Student: This site poses a mixed chemical problem. Much of it is greasy, lined with leucine, valine, isoleucine and phenylalanine, so a binder has to bury oily side chains there. Yet acidic residues and exposed backbone groups sit close by, and they want charged or polar partners. The target is an acyl-CoA N-acyltransferase from leotiomyceta, possibly just one domain of it. The binder is a 63-residue miniprotein.

Target sequence: MPLGPFATQAEFVEQFLQKTSGQNPEWLTLVVIDKTRSPSSADEEGELAGMMTFMNTSARHLSTEIGCIVVLPEYHRTHVTTNAVGLMLQCALSDPADGGMGLRRVQWTASSMNQASIRVAERMGFRREGVLRWHYVFRGGLQAGKVGTGRVLPQGSPEDDLGRDTVVLGLCWDDWQNGAKEVVQKAMSRTK
Starting binder, the first parent sequence: MTEEQKEFYEEFKKIAEERGLSKIKIISVPLSHIGYELSEKSKKRVDELIKKAGPNLLNDDFI

Predicted structure:
């Protein structure tokens, strides 16, 4: 989803948090706190490491999506990403008897140019299901530092209205029960 | 939205919070959801996140 940049902190709260999670029950934004480090702020539970979102959660179809992910740069290539994603997967896919929602499907989408995101998803047991070509336009994307597909734009298009292809990945309840749960548990064993 | 749907989304929020609070290495706690008022602690967490991530927060979809 082509979001940002936001001009101010108040704009982010008003235009993202309040408009999505604050008004739409399908969205639940979580803060990620690392408890393996000494607190460096007033947050007694640990150090802020990022945010992650359940989005497009469907009661009707028993599915959700993990997206709108921010991991602060100092936490890149640490235990944080795999543990946070693993916790979200356990929340979504575990049976109610085990304290989960028993959903049927968790979706992950990423730009085709975001190989790091795709690699994280595959490491966590997600399977590629397809590519939505020309899924989004990054309007003014060159000026905003966006990475387009590099394919030729339609005639008459502004050169900096870049195209995004979106890779779609899924992790389903049967994948979870037939090996992915153990893959996720192993990925979550990382301590640093 | 039906009453059953409301119960589903309330249960989802509750379970996400409980599972986050039960882990010793990492917690994921609700920051924002419909019907969920931001506590002063959550507002502080939002401010710190935005301050550290800067104006490019969510400019990319994923890590």

Tutor: One caution first: the structures and the verdicts on binding are all computed, and none has been measured. Each candidate is compared with the parent sequence of the moment, which changes only when a candidate replaces it.

Student: Characterise the binding outcome of K25Q+L49K. Lys25 is on the binder's first strand and Leu49 on its third helix.

Tutor: Impaired binding, by prediction. In the parent sequence, Leu49 packs on target Leu48, Gly50 and Met51, while Lys25 only grazes Ile33 and Lys35. The candidate has no reliable modelled pose, so its new contacts are unknown. A plausible reason is that a charged lysine suits Leu49's greasy surroundings poorly, though K25Q may contribute. The parent sequence stays.

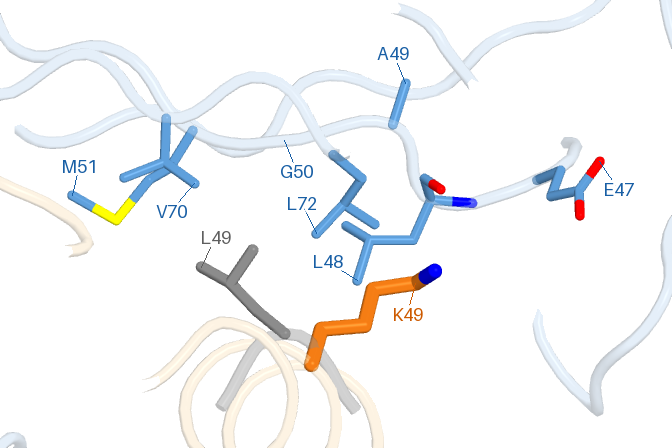
Close-up of L49K laid onto the earlier design's pose, with the old side chain gray, the new one orange, and target residues including Leu48, Gly50 and Met51 blue. Each close-up shows one of several predicted models, with close polar atoms joined by dashes; the text follows the consensus of the predictions, so the two can differ.

Student: I wonder if you could help me understand the effect of K25Y+K41I on how well the binder recognises the target. Lys41 is on helix 3.

Tutor: Recognition is predicted to suffer. Lys41 starts with a salt bridge to target Glu45, and isoleucine has no charge to replace it. That loss may matter, but again the model settles on no trustworthy pose, so neither Tyr25 nor Ile41 can be assigned contacts. Neither substitution is kept.

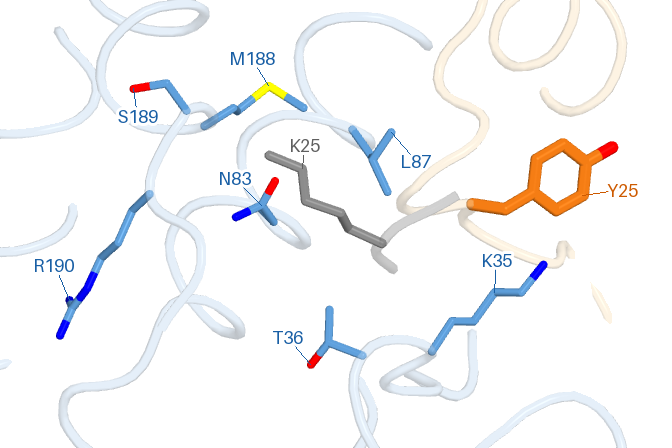
Close-up of K25Y laid onto the earlier design's pose, with target residues including Lys35, Asn83 and Leu87.

Student: Does I15F+N59D improve binding to the target? Ile15 is on helix 1, and Asn59 is in the C-terminal loop.

Tutor: Yes, and by a large margin in the predictions. Ile15 packs on target Cys91, Gly99, Gly100 and Met101. Phe15 keeps all but Met101 and adds Leu87, Gln90 and Ser94. Asn59 hydrogen-bonds to Lys146 and to the backbone of Ala144; Asp59 instead forms a salt bridge with Lys146. The larger aromatic ring probably helps fill the greasy site, but the whole pose shifts, so the credit can't be divided. Both substitutions enter the new parent sequence.

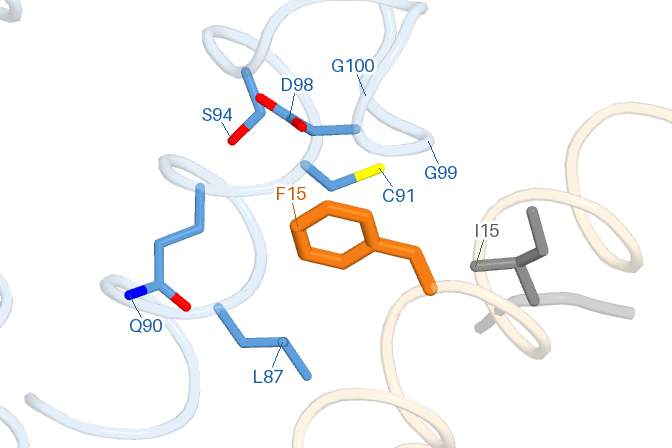
Close-up of I15F, with the old binder laid onto the new pose and target residues including Leu87, Cys91 and Gly99.

Student: Should I expect S32A+S42N to leave binding to the target intact, or change it? Ser32 is on helix 2 and Ser42 on helix 3.

Tutor: Change it, for the better, according to the model. Neither serine has a steady target contact. Ala32 packs on target Val31, while the Asn42 side chain hydrogen-bonds to Glu45 and to the backbone of Gly46 and Leu48. Asparagine's polar amide seems well matched to this polar edge, though the two changes weren't separated. Both are carried forward.

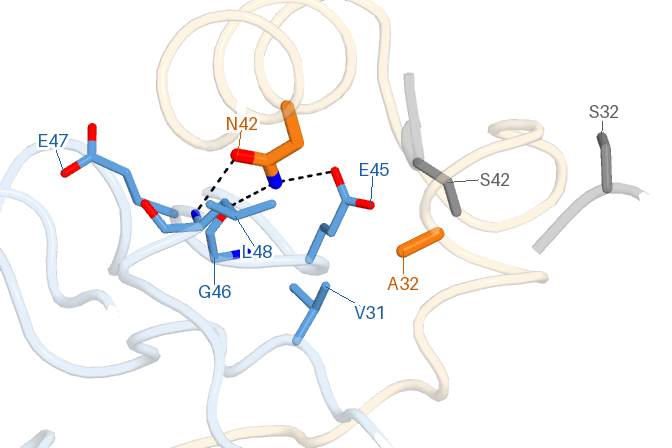
Close-up of S42N and S32A, with the old binder laid onto the new pose and target residues including Val31, Glu45 and Leu48.

Student: Can I order A16Y+A53G without worrying about losing binding? Ala16 is on helix 1, Ala53 on helix 3.

Tutor: No, binding likely drops, and far. Yet the direct contacts hardly move: Tyr16 still packs on target Leu87, as Ala16 does, and residue 53 merely grazes Val70 either way. Nearby, the binder's Arg19 loses its packing on Leu87 and its hydrogen bond to the backbone of Asp98. Tyrosine's bulk may disturb that neighbour, but the contacts don't fully explain so large a fall. The parent sequence is unchanged.

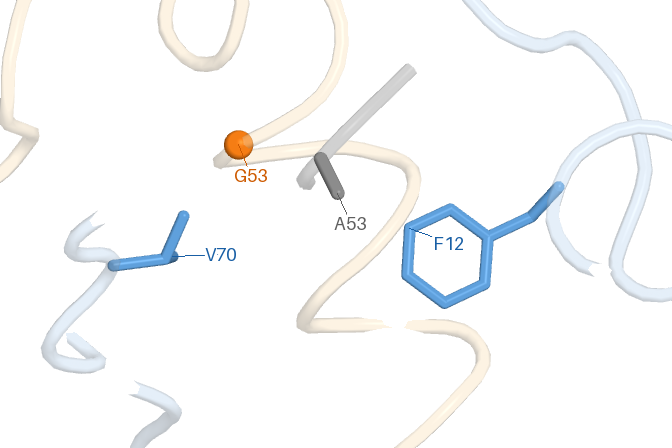
Close-up of A53G, with target residues Phe12 and Val70.

Student: Characterise the binding outcome of L38K+V46I. Leu38 is in the loop before helix 3, and Val46 is on that helix.

Tutor: Impaired binding is expected. Leu38 only brushes target Ile33 and Glu45, and Lys38 has no steady contact. Ile46 gains packing on Phe12. Meanwhile, the binder's Ser39 and Asn42 lose their hydrogen bonds to Glu45, even as Arg45 gains salt bridges to Asp43 and Glu45. Those lost polar contacts may outweigh the gains, but which substitution causes them is unclear. Neither is adopted.

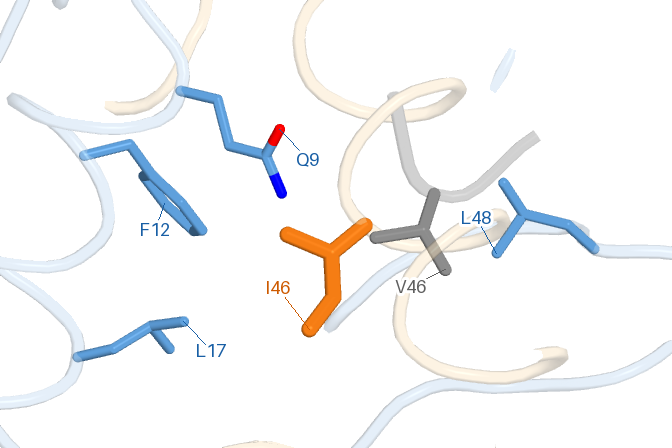
Close-up of V46I, with target residues including Phe12, Leu17 and Leu48.

Student: I wonder if you could help me understand the effect of Q5L+F15W on how well the binder recognises the target. Both positions are on helix 1.

Tutor: Recognition suffers badly in the predictions. The Gln5 side chain hydrogen-bonds to the backbone of target Ser21, Asn24 and Trp27. Leu5 can't make such bonds, and packs on Pro25, Glu26 and Thr57 instead, which is a likely part of the loss. Trp15 keeps most of Phe15's contacts but gives up Leu87. The pair doesn't show which change costs more, and the parent sequence keeps Gln5 and Phe15.

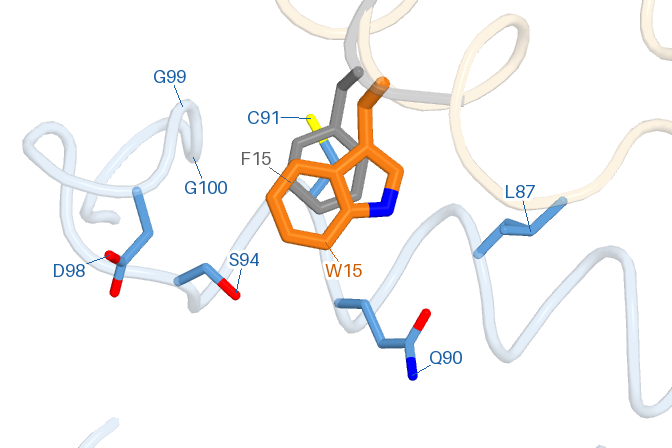
Close-up of F15W, with target residues including Leu87, Cys91 and Gly100.

Student: Does K25I+D61F improve binding to the target? Asp61 is near the binder's C-terminus.

Tutor: No, it makes predicted binding much worse. Lys25 pairs backbone to backbone with target Ile33; Ile25 loses that pairing and packs on Val32, Val80, Asn83 and Ala84. The Asp61 side chain hydrogen-bonds to Ser117 and the backbone of Ile69, whereas Phe61 only skims Ile69, Val70 and Asn114. Phenylalanine's side chain can't hydrogen-bond in that way, which probably hurts. Both substitutions are dropped.

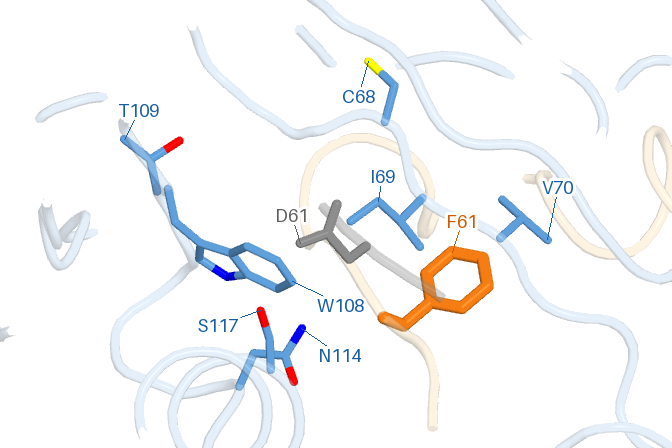
Close-up of D61F, with target residues including Ile69, Asn114 and Ser117.

Student: Should I expect R45K+G54I to leave binding to the target intact, or change it? Both residues are on helix 3.

Tutor: Change it, for the worse, by the model's reckoning. Arg45 forms salt bridges with target Glu47 and Glu74 and hydrogen-bonds to the backbone of Leu48. Lys45 keeps Glu74 and gains a hydrogen bond to Tyr75, but loses the other two links. Ile54 adds packing on Phe6, where Gly54 has only a glancing touch. Losing a charge pairing may explain the decline. Arg45 and Gly54 remain.

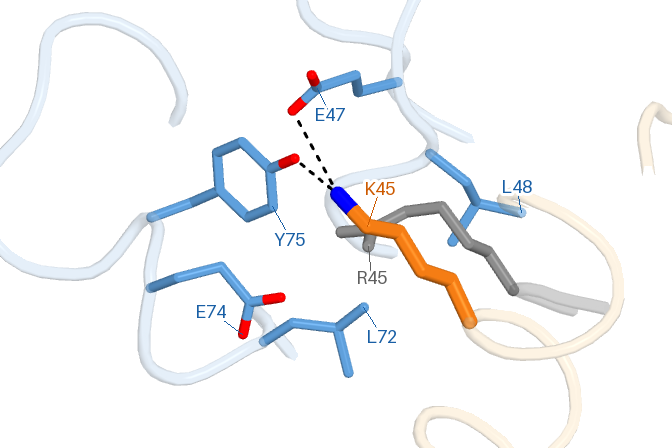
Close-up of R45K, with target residues including Glu47, Glu74 and Tyr75.

Student: Can I order N56H+L58M without worrying about losing binding? Both lie in the C-terminal loop.

Tutor: No, binding likely drops. His56 still packs on target Lys146, as Asn56 does. Met58 even gains packing on Met1, Leu3, Phe16, Trp27 and Cys68, where Leu58 has only slight contact. More contacts with a worse predicted result is a mismatch that the modelled interface doesn't explain. The parent sequence stands.

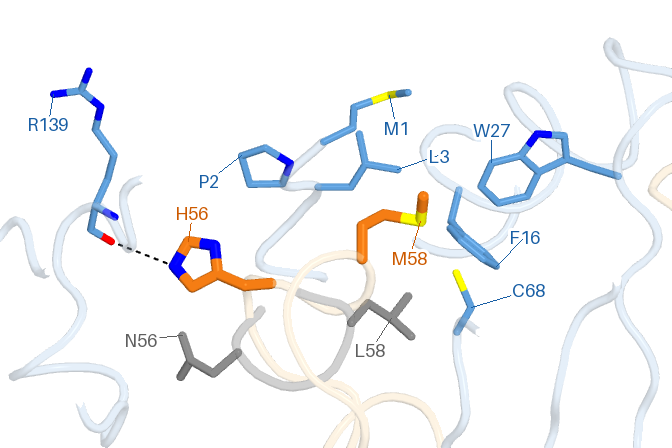
Close-up of L58M and N56H, with target residues including Leu3, Phe16 and Trp27.

Student: Characterise the binding outcome of R45Y+L49W, on helix 3.

Tutor: Severely impaired binding, as predicted. Tyr45 keeps packing on target Leu48 but loses Arg45's salt bridges to Glu47 and Glu74; with no positive charge, it can't replace them, a probable cost. Trp49 still packs on Leu48, Met51 and Val70, swapping Gly50 for Leu72. How much the tryptophan contributes is unresolved. Neither change is retained.

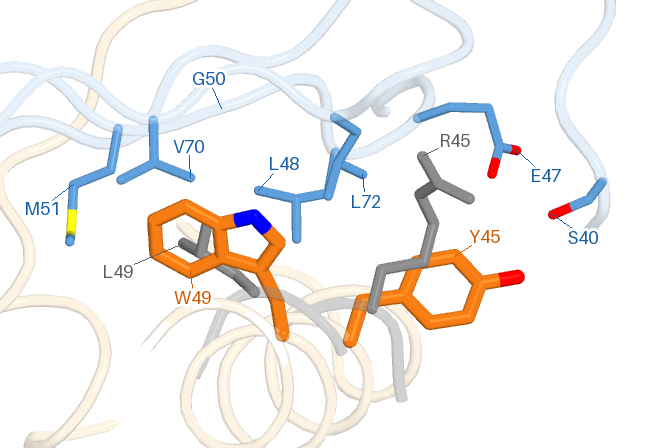
Close-up of L49W and R45Y, with target residues including Glu47, Leu48 and Leu72.

Student: I wonder if you could help me understand the effect of I26V+A32V on how well the binder recognises the target. Ile26 is on strand 1.

Tutor: Recognition is expected to suffer greatly. Ile26 packs on target Leu30, but the smaller Val26 only grazes Leu87. Ala32 packs on Val31, a contact that Val32 lacks. The pose also shifts, and the binder's Tyr9 loses Leu30. Reduced greasy packing could be involved, but the shift makes any single cause uncertain. Ile26 and Ala32 stay.

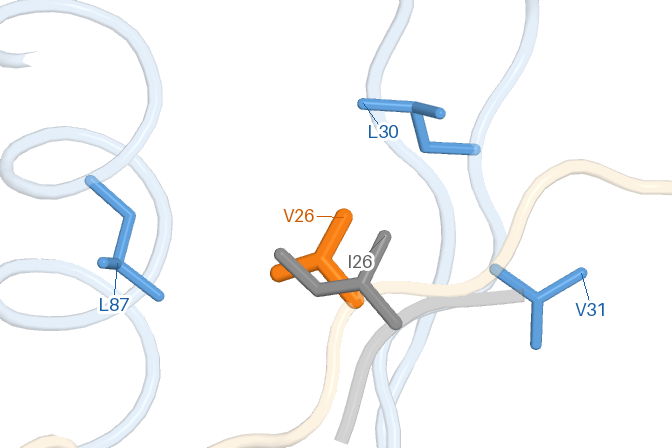
Close-up of I26V, with target residues Leu30, Val31 and Leu87.

Student: Does F8L+K51N improve binding to the target? Phe8 is on helix 1 and Lys51 on helix 3.

Tutor: No, the model makes it far worse. Phe8 packs on target Leu28, Phe54, Thr57 and Met101; Leu8 keeps only Leu28 and Met101. Residue 51 has no steady contact before or after. Losing the aromatic ring's packing is the likelier explanation, though the substitutions weren't tested apart. The parent sequence carries on unchanged.

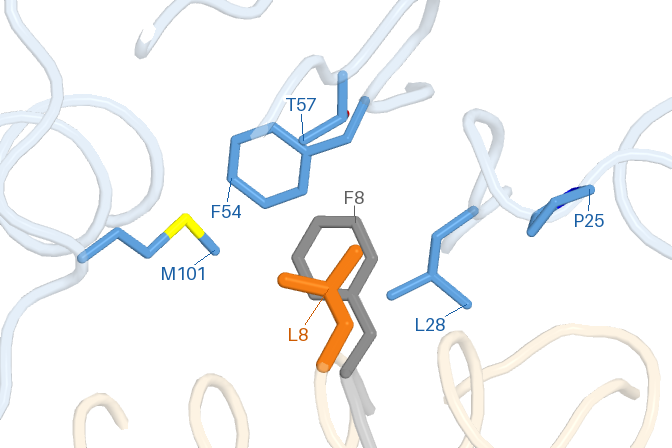
Close-up of F8L, with target residues including Leu28, Phe54 and Met101.

Student: Should I expect I50V+D61M to leave binding to the target intact, or change it? Ile50 is on helix 3.

Tutor: Change it, for the worse, in the predictions. Val50 packs on target Gln9 and Phe12, just as Ile50 does. Met61 keeps packing on Ile69 and its backbone hydrogen bond to Asn114, but loses the side-chain hydrogen bonds to Ser117 and the backbone of Ile69. Methionine's poor fit for those polar partners may be the reason. Both substitutions are set aside.

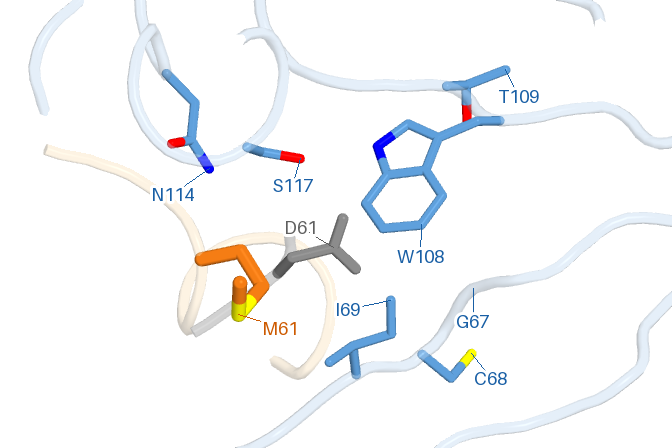
Close-up of D61M, with target residues including Ile69, Asn114 and Ser117.

Student: Can I order H33Y+F62D without worrying about losing binding? His33 is on helix 2, and Phe62 is next to the C-terminal residue.

Tutor: Yes, binding should hold steady, if the model is right. Tyr33 keeps packing on target Val13 and adds Leu17. Asp62 retains its backbone pairing with Ile69 and Val71, and trades Phe62's packing on Val70, Pro73 and His76 for a hydrogen bond to His76. These gains and losses may roughly cancel. With no clear advantage, the pair isn't carried forward.

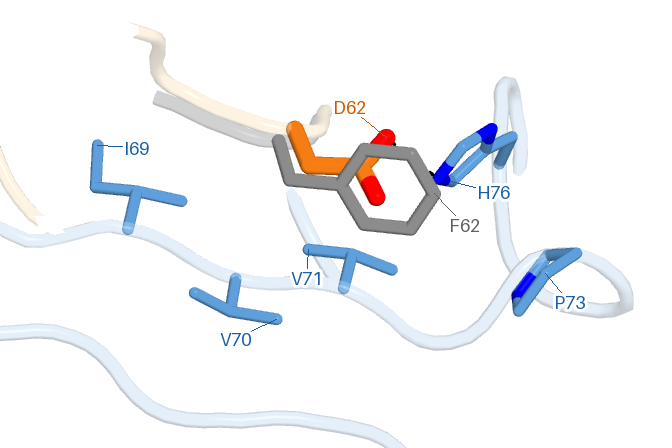
Close-up of F62D, with target residues including Ile69, Val70 and His76.

Student: Characterise the binding outcome of I50F+D61N.

Tutor: Improved binding, as modelled. Phe50 keeps Ile50's packing on target Gln9 and Phe12 and adds Val13. The Asn61 side chain still hydrogen-bonds to Ser117 and the backbone of Ile69, and now to the backbone of Cys68 too. A larger greasy surface at 50 and a polar side chain at 61 both seem suitable, but their shares are unknown. Both join the parent sequence.

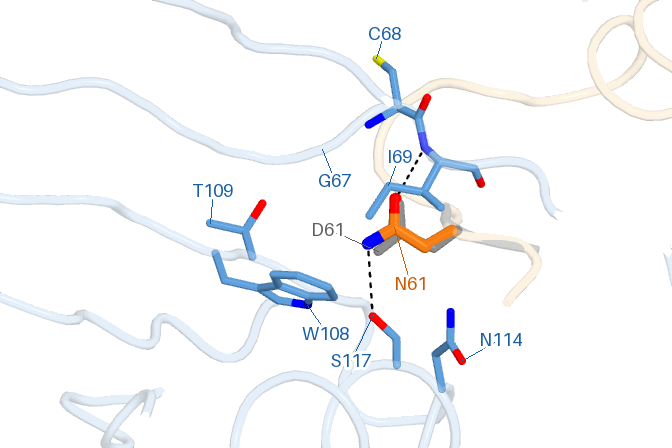
Close-up of D61N, with target residues including Cys68, Ile69 and Ser117.

Student: I wonder if you could help me understand the effect of L21Q+K23Q on how well the binder recognises the target. Both are in the loop before strand 1.

Tutor: Recognition looks essentially the same in the predictions. Leu21 makes a backbone hydrogen bond to target Lys35; Gln21 gives that up and bonds to Asn83 instead. Gln23 keeps the backbone pairing with Lys35 and the side-chain bond to the backbone of Met188, adding Arg190's backbone. Retained polar contacts may account for the small effect. The parent sequence isn't replaced.

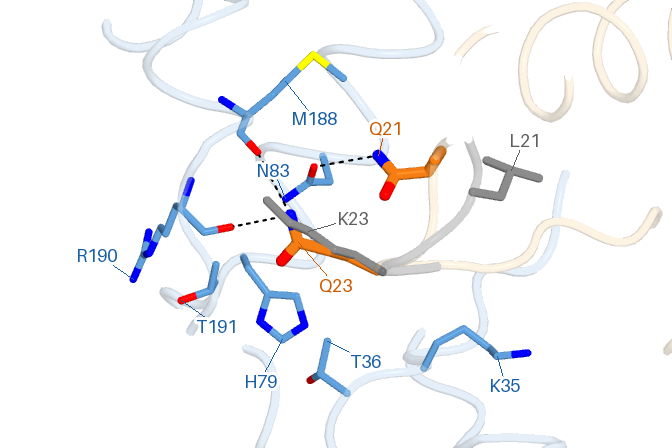
Close-up of K23Q and L21Q, with target residues including Lys35, Asn83 and Met188.

Student: Which sequence stands at the end, and what does it teach?

Tutor: The best is the parent sequence carrying I15F, N59D, S32A, S42N, I50F and D61N, predicted to bind far better than the start.

Final binder: MTEEQKEFYEEFKKFAEERGLSKIKIISVPLAHIGYELSEKNKKRVDELFKKAGPNLLDDNFI

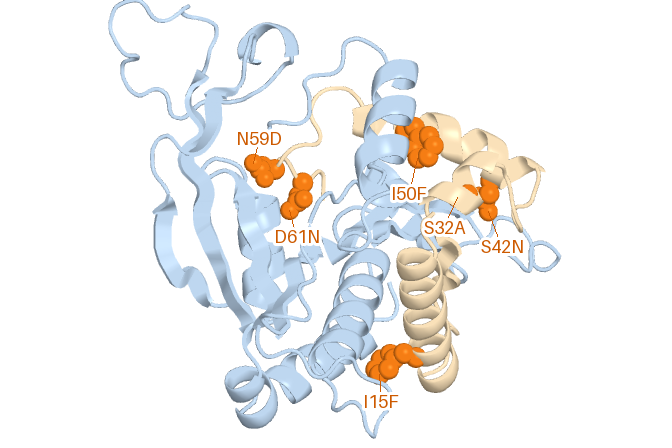
The whole final complex, with the target pale blue, the binder pale orange, and the side chains that differ from the start shown as orange spheres.

Student: So what does this target want from a binder?

Tutor: The predictions favor aromatic side chains at 8 and 15 on helix 1, with phenylalanine preferred to the leucine or tryptophan tried there, and greasy ones at 26, 49 and 50. At 49, both lysine and tryptophan appear in losing pairs, so leucine is the safer choice. Around the acidic edge, they favor arginine at 45, lysine at 41 and asparagine at 42. Gln5 and a small polar residue at 61, asparagine or aspartate, suit the exposed backbone groups; avoid greasy replacements at either. Keep Lys25 too, since all three replacements tried there sit in losing pairs. Positions 21, 23, 33 and 62 look more tolerant. Because every candidate combines two substitutions, these remain leanings, and the case for Asp59 and Ala32 is weaker still. Above all, don't simply count contacts: Met58 gains several, yet its candidate is predicted to bind worse.